# A minibinder for a DUF4262 protein, one side chain at a time

The target is a DUF4262 domain-containing protein from Verrucomicrobiaceae, possibly one domain of a longer chain.

Target sequence: MPDFPALLPEFRFRLPDDAGDEKLLGDVQEYGWHVVAIPDDAEGPGFAFTVGLYLRTLQPEILIMGIPMEPAHRILNAVGRRLVTGGTLVPDERYHGLVDGRDVCFRPIHKSWFHEYLGYANWFYRPSEVKFPAFQCFWPDSEGRFPWESGFDARFADRQIDLSLPDPDPLRGRQKT

Starting minibinder, 73 residues: MSESERLARAAIAEELKDRDVVVSRIKYWPSDRTWYVKAWVRETGADGRDTYDALFIYAIDEAGNITMRINLK

Backbone model:
Amino acid sequence: MPDFPALLPEFRFRLPDDAGDEKLLGDVQEYGWHVVAIPDDAEGPGFAFTVGLYLRTLQPEILIMGIPMEPAHRILNAVGRRLVTGGTLVPDERYHGLVDGRDVCFRPIHKSWFHEYLGYANWFYRPSEVKFPAFQCFWPDSEGRFPWESGFDARFADRQIDLSLPDPDPLRGRQKT
Amino acid sequence: MSESERLARAAIAEELKDRDVVVSRIKYWPSDRTWYVKAWVRETGADGRDTYDALFIYAIDEAGNITMRINLK
């Protein structure tokens, strides 16, 4: 049985289809959430996100983009620990202490990105028909500026696609027929 | 169609030959000499309770070898 209170009483864990699912479901049950990490490819920066944080806290799943896996894991786990203690995340507010020497900001992820960026979270919640929110964690340049701020370092402009805006060129295969 | 594109397409066709698949994007990146493929694959959950389109990403080199496989669900 989980060691944390059930905040979504209709939620039911689904059966794993493969070893990756077993790891994800095991992590959620043992540690409270799982971190999915996707490497860089030619179409975009790598990213990482939580699965199970909403189940545990009723706070959003969190995605971070454009940084290496180990720092991404650390940041997402630090956010998760803060939310477990009853914290909340206010969009565009600066949060200190989650990244060494730097603030971060959060913005809600627009639903048009969920299929491409939050598929494993969709998989986790879908059988229970649970709709979950997700926020993107934005990180600043070396001068503490975020991508929307004047003077943001242009070398990092493409490392953080702004998922709070609608997807301008969504994948159109077999999403919802 | 270049030879490397043909090899990449053949590799994906073989990889997914028994699946219900729609390839949504095939794109070559010269900087790492790699074909990136996004494909939707119809999946049924192990408990039979849902059917969904899972997004897969593949990286395929110029010789047609798959060097990365990611199931994004």

The target's site includes an acidic loop from Asp40 to Glu43, a strand bearing Val36 and Ile38, and helical residues between His115 and Pro127. Loops around Asp17 and Arg174 complete it.

Every structure and outcome here is computed rather than measured. Each mutant is made from, and compared with, the working design, meaning the best so far. Replacements are always in the binder.

## The binder's charged loop residues

Lys73Val changes the binder's last residue, which forms salt bridges with target Asp17 and Asp21 and rests against Gly119, Tyr120 and Trp123. In this mutant, predicted recognition of the target is far poorer, and no reliable bound arrangement emerges. A short, neutral valine presumably cannot replace lysine's reach and charge, so Lys73 stays.

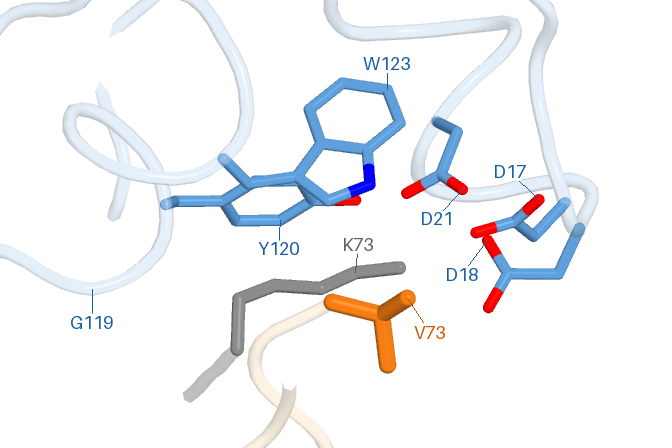
Lys73Val is overlaid on the earlier pose, with the old side chain gray, the new one orange, and target residues including Asp17, Asp21 and Trp123 blue. Here and below, any dashes link polar atoms that lie close in one sampled model; the description keeps to bonds found in a majority of the models.

Asp50Arg reverses a charge that pairs with target Arg14 and Arg126. The model says this weakens the interface, and it cannot place the binder with confidence. Repulsion between the new arginine and those two is the likely cause, and Asp50 is kept.

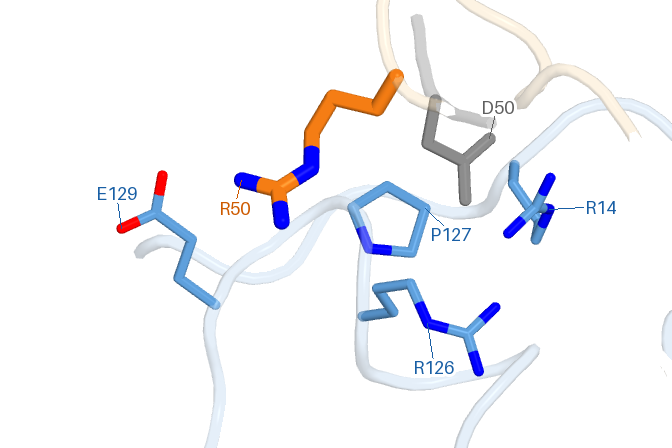
Asp50Arg is overlaid on the earlier pose beside target Arg14 and Arg126.

Arg49Ala removes a side chain that hydrogen-bonds to the backbone of target Pro127. Introduce it and you get essentially no shift in predicted binding. Alanine makes no lasting contact, and binder Tyr52 loses its hydrogen bond to target Trp123, suggesting that neither bond matters much. The working design retains Arg49.

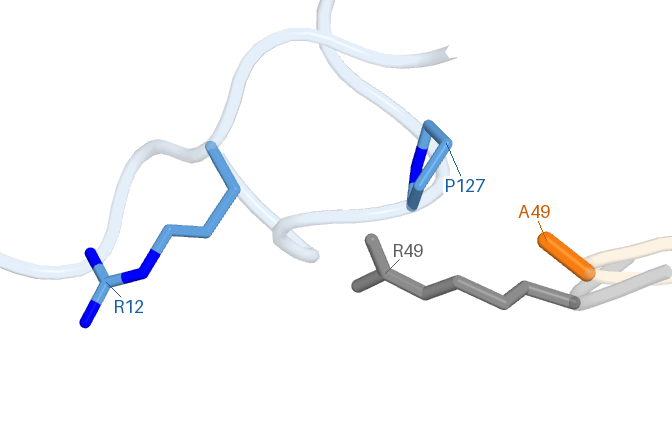
Arg49Ala is shown with target Arg12 and Pro127.

## The third strand and the tail

Phe56Arg replaces a third-strand residue that has no stable contact with the target. Predicted recognition is greatly improved, and this becomes the working design. Arg56 makes no stable contact either, so direct contacts do not explain the gain. The effect may be indirect: binder Arg25 now reaches target Glu116 and the backbone of Arg172, although it also nears that arginine's positive charge.

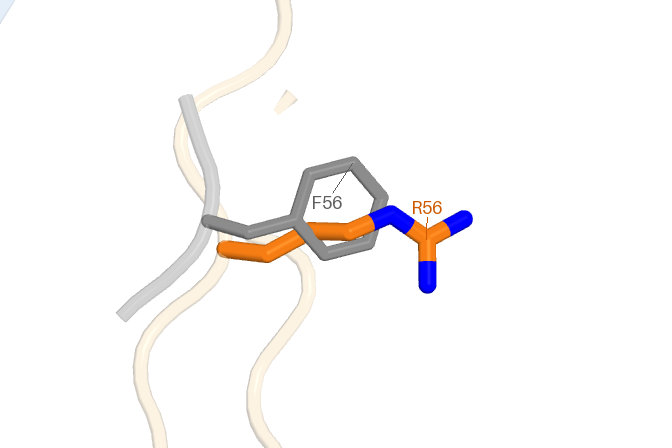
Phe56Arg is shown with no target residue close enough to draw.

Leu72Met alters a tail residue nestled against target Ile38, Phe47 and Phe49, with a backbone hydrogen bond to Tyr120. The modelled interface is about as strong as before. Methionine preserves these contacts and adds target Tyr117, so a flexible hydrophobic chain apparently fits without offering an advantage. Leu72 stays.

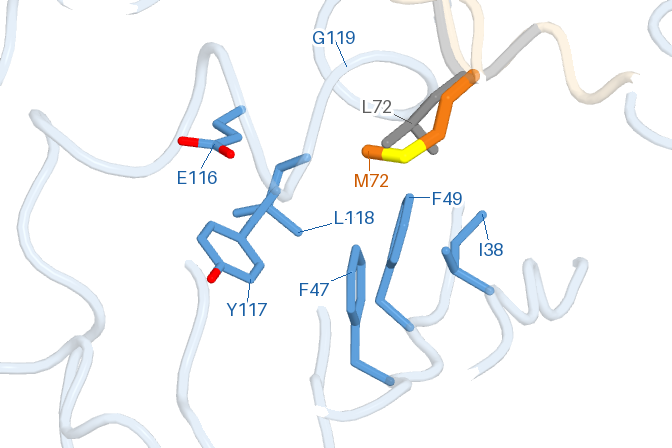
Leu72Met is shown among target Ile38, Phe47, Phe49 and Tyr117.

## The first two strands and the loop after them

Lys38Arg exchanges positive residues on the second strand, where lysine forms salt bridges with target Glu43 and Glu116. What you get is an improvement in predicted binding, and Arg38 is carried forward. It bridges target Asp41 and Glu116 while still lying against Glu43. Its broad guanidinium group probably spans this acidic cluster better, even though binder Arg25 gives up its own bridge to Glu116.

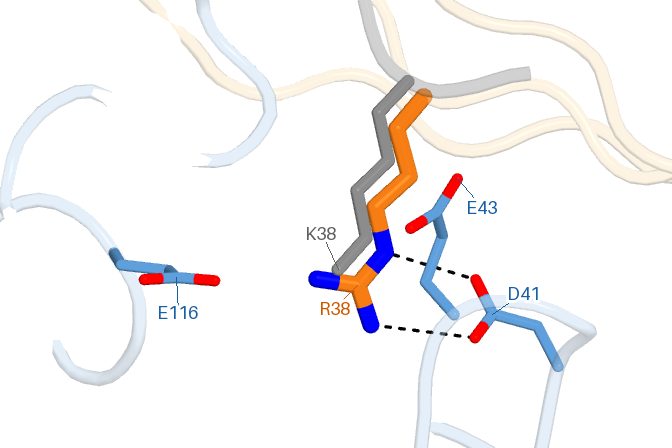
Lys38Arg is shown with target Asp41, Glu43 and Glu116.

Gly45Arg puts a long side chain on a loop residue that only grazes target Arg14 and Asp17. Computed recognition is far poorer than in the working design, with no dependable placement of the binder. Arginine may crowd the loop or be repelled by target Arg14 and Arg126. The mutant is set aside.

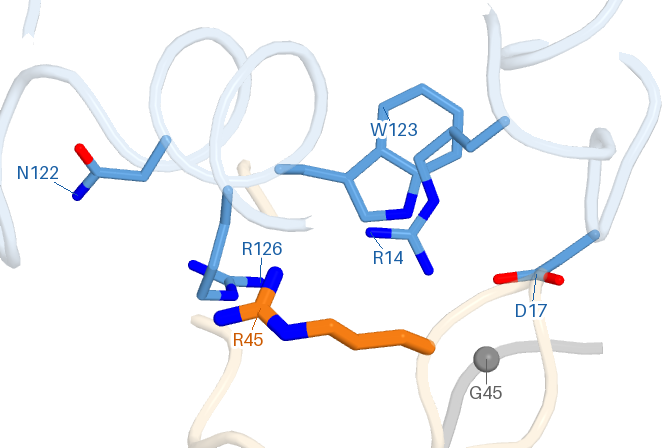
Gly45Arg is overlaid on the earlier pose near target Arg14, Asp17 and Arg126.

Arg38Glu reverses the charge that bridges target Asp41 and Glu116. The model says this greatly weakens the interface, and it finds no convincing complex. A carboxylate facing an acidic cluster would be expected to repel it, and Arg38 remains.

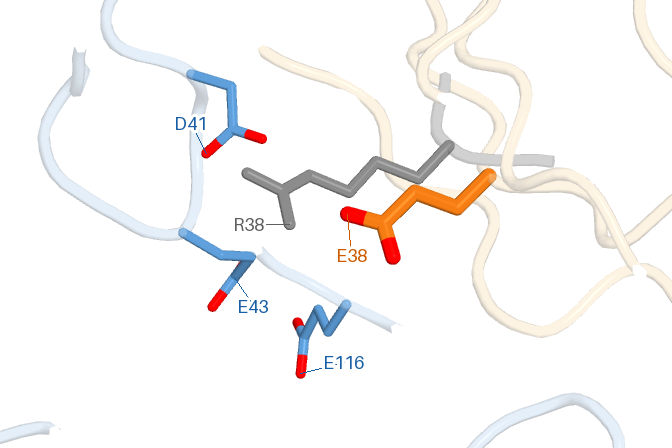
Arg38Glu is shown with target Asp41, Glu43 and Glu116.

Arg25Gln neutralizes a first-strand residue that pairs with target Glu43 and touches Thr177. The result is a decline in predicted binding. Glutamine still reaches Glu43, but through a hydrogen bond, and binder Val23 loses contact with target Arg174 through Lys176. Weaker attraction to the acidic loop is a plausible reason, and Arg25 stays.

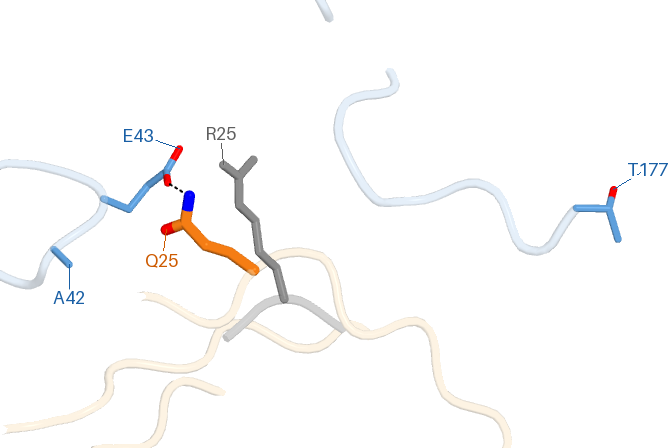
Arg25Gln is shown with target Ala42, Glu43 and Thr177.

## Side-chain packing along the tail and strands

Leu72Phe brings an aromatic ring to the spot where leucine meets target Ile38, Phe47 and Phe49. In this mutant, predicted recognition is far poorer. The ring adds target Val36 and Tyr117 to its neighbours, but binder Lys73 loses a salt bridge to target Asp18. Since methionine is tolerated, the rigid ring may be displacing the tail. More contacts need not mean a better fit, and leucine is kept.

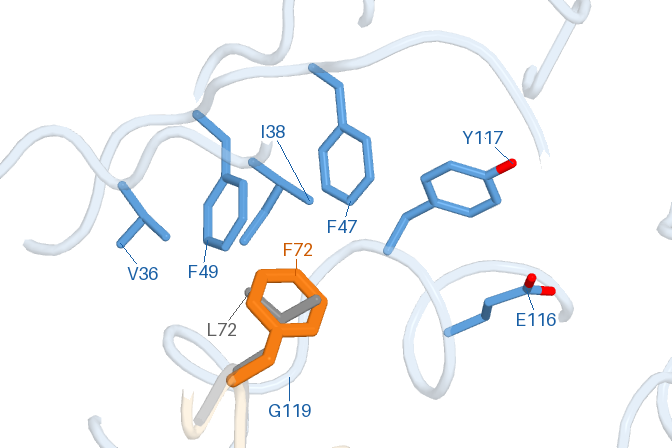
Leu72Phe is shown among target Val36, Ile38, Phe47, Phe49 and Tyr117.

Lys27Leu changes a first-strand residue that leans on target Ala42. The model says the interface is left about as it was. Leucine touches target Ala42 and Glu43; the lysine has no salt bridge to lose, which may explain why its charge seems dispensable. The replacement is not adopted.

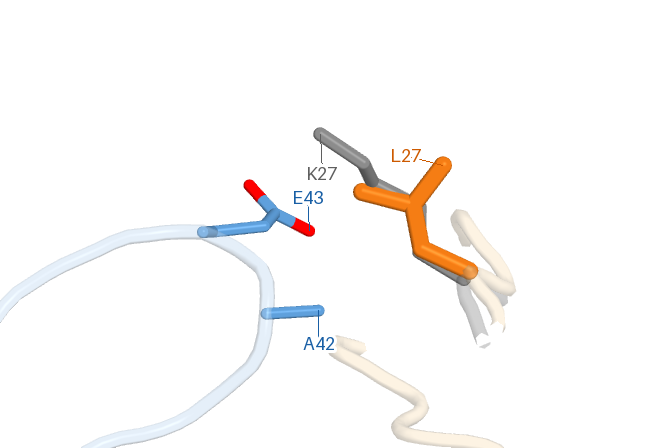
Lys27Leu is shown beside target Ala42 and Glu43.

Ile57Leu moves the branch point of a third-strand side chain that just brushes target Ile38 and Asp41. It brings no real shift in predicted binding. Leucine settles against target Ile38, but the two isomers are probably too alike here to matter. Ile57 stays.

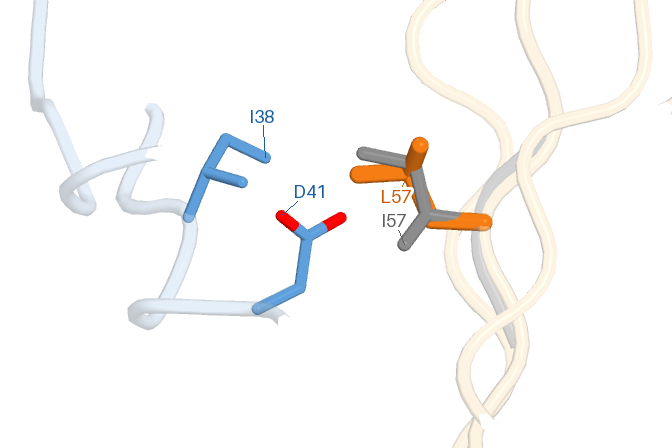
Ile57Leu is shown with target Ile38 and Asp41.

Tyr52Leu removes a third-strand ring that lies against target Trp123 and Arg126. Modelled recognition is much poorer than in the working design. Leucine keeps the Arg126 contact but loses Trp123, and binder Lys73 loses its bridge to target Asp18. The tryptophan likely needs a broad aromatic partner, so Tyr52 is retained.

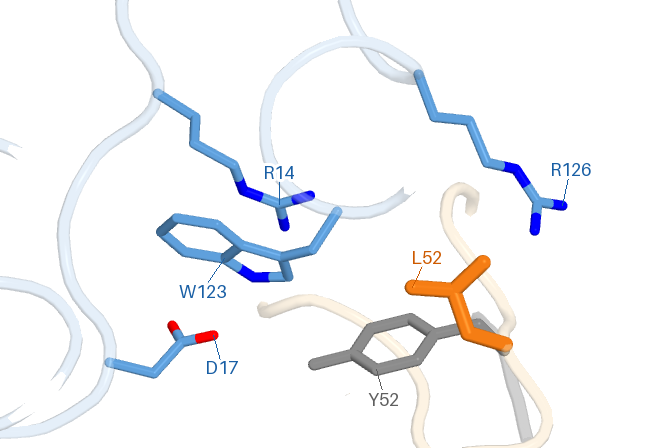
Tyr52Leu is shown with target Trp123 and Arg126.

Arg38Trp places a bulky, neutral ring where arginine pairs with target Asp41 and Glu116. The model says this weakens the interface severely. Tryptophan touches target Glu43 but forms neither salt bridge. Taken with lysine and glutamate at this position, it suggests that positive charge matters and bulk cannot substitute. Arg38 stays.

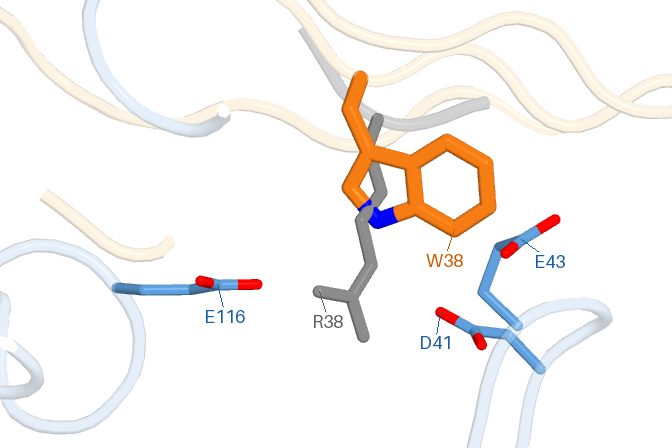
Arg38Trp is shown with target Asp41, Glu43 and Glu116.

## The rim of the interface

Gly45Ser + Leu55Phe + Asn71Phe changes three residues with only glancing contacts: Gly45 with target Arg14 and Asp17, third-strand Leu55 with target Glu116, and fourth-strand Asn71 with target Asp18 and Tyr120. Introduce them together and you get an improvement in predicted binding, so all three are carried forward.

Ser45 grazes the same residues as glycine, Phe55 brushes target Ile38, and Phe71 has no lasting contact. Elsewhere, binder Val22 and Ser24 gain backbone hydrogen bonds to target Gln175 and Gly173, respectively. This strand-like pairing may underlie the gain, but no single replacement can be credited.

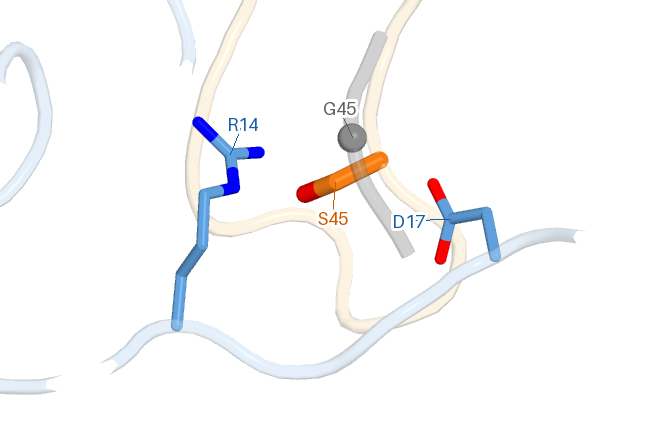
Gly45Ser is shown with target Arg14 and Asp17.

## The interface as a whole

That last mutant is the best design overall, and its predicted binding is far better than that of the start. It carries Lys38Arg + Gly45Ser + Leu55Phe + Phe56Arg + Asn71Phe.

Final sequence: MSESERLARAAIAEELKDRDVVVSRIKYWPSDRTWYVRAWVRETSADGRDTYDAFRIYAIDEAGNITMRIFLK

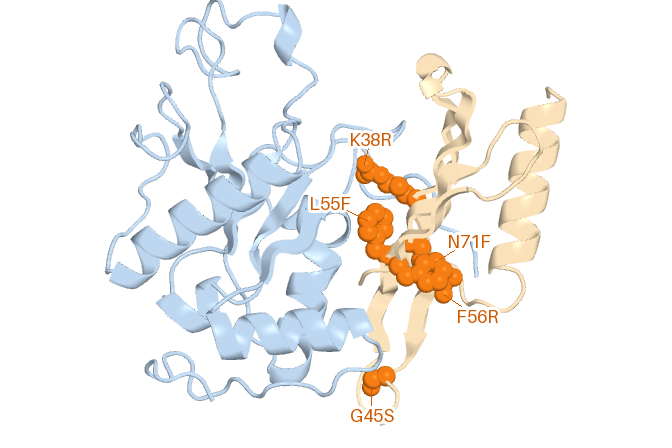
The final complex shows the target in pale blue and the binder in pale orange, with side chains that differ from the start as orange spheres.

The predictions favor a binder that matches the target's charges patch by patch. Arginines at binder positions 25 and 38 face the target's Asp41, Glu43 and Glu116 cluster. Binder Lys73 meets the acidic residues around target Asp21, while binder Asp50 answers target Arg14 and Arg126.

For packing, they favor tyrosine at binder position 52 against target Trp123, and leucine or methionine at 72 against target Ile38. They also favor binder Arg56, for no directly visible reason, and Ser45, Phe55 and Phe71 as a set. Positions 27, 49 and 57 each tolerate the one alternative tried.

The changes to avoid in the binder, by the same predictions, are reversing the charge at 38 or 50, removing it at 25, 38 or 73, losing the ring at 52, and placing arginine at 45 or phenylalanine at 72.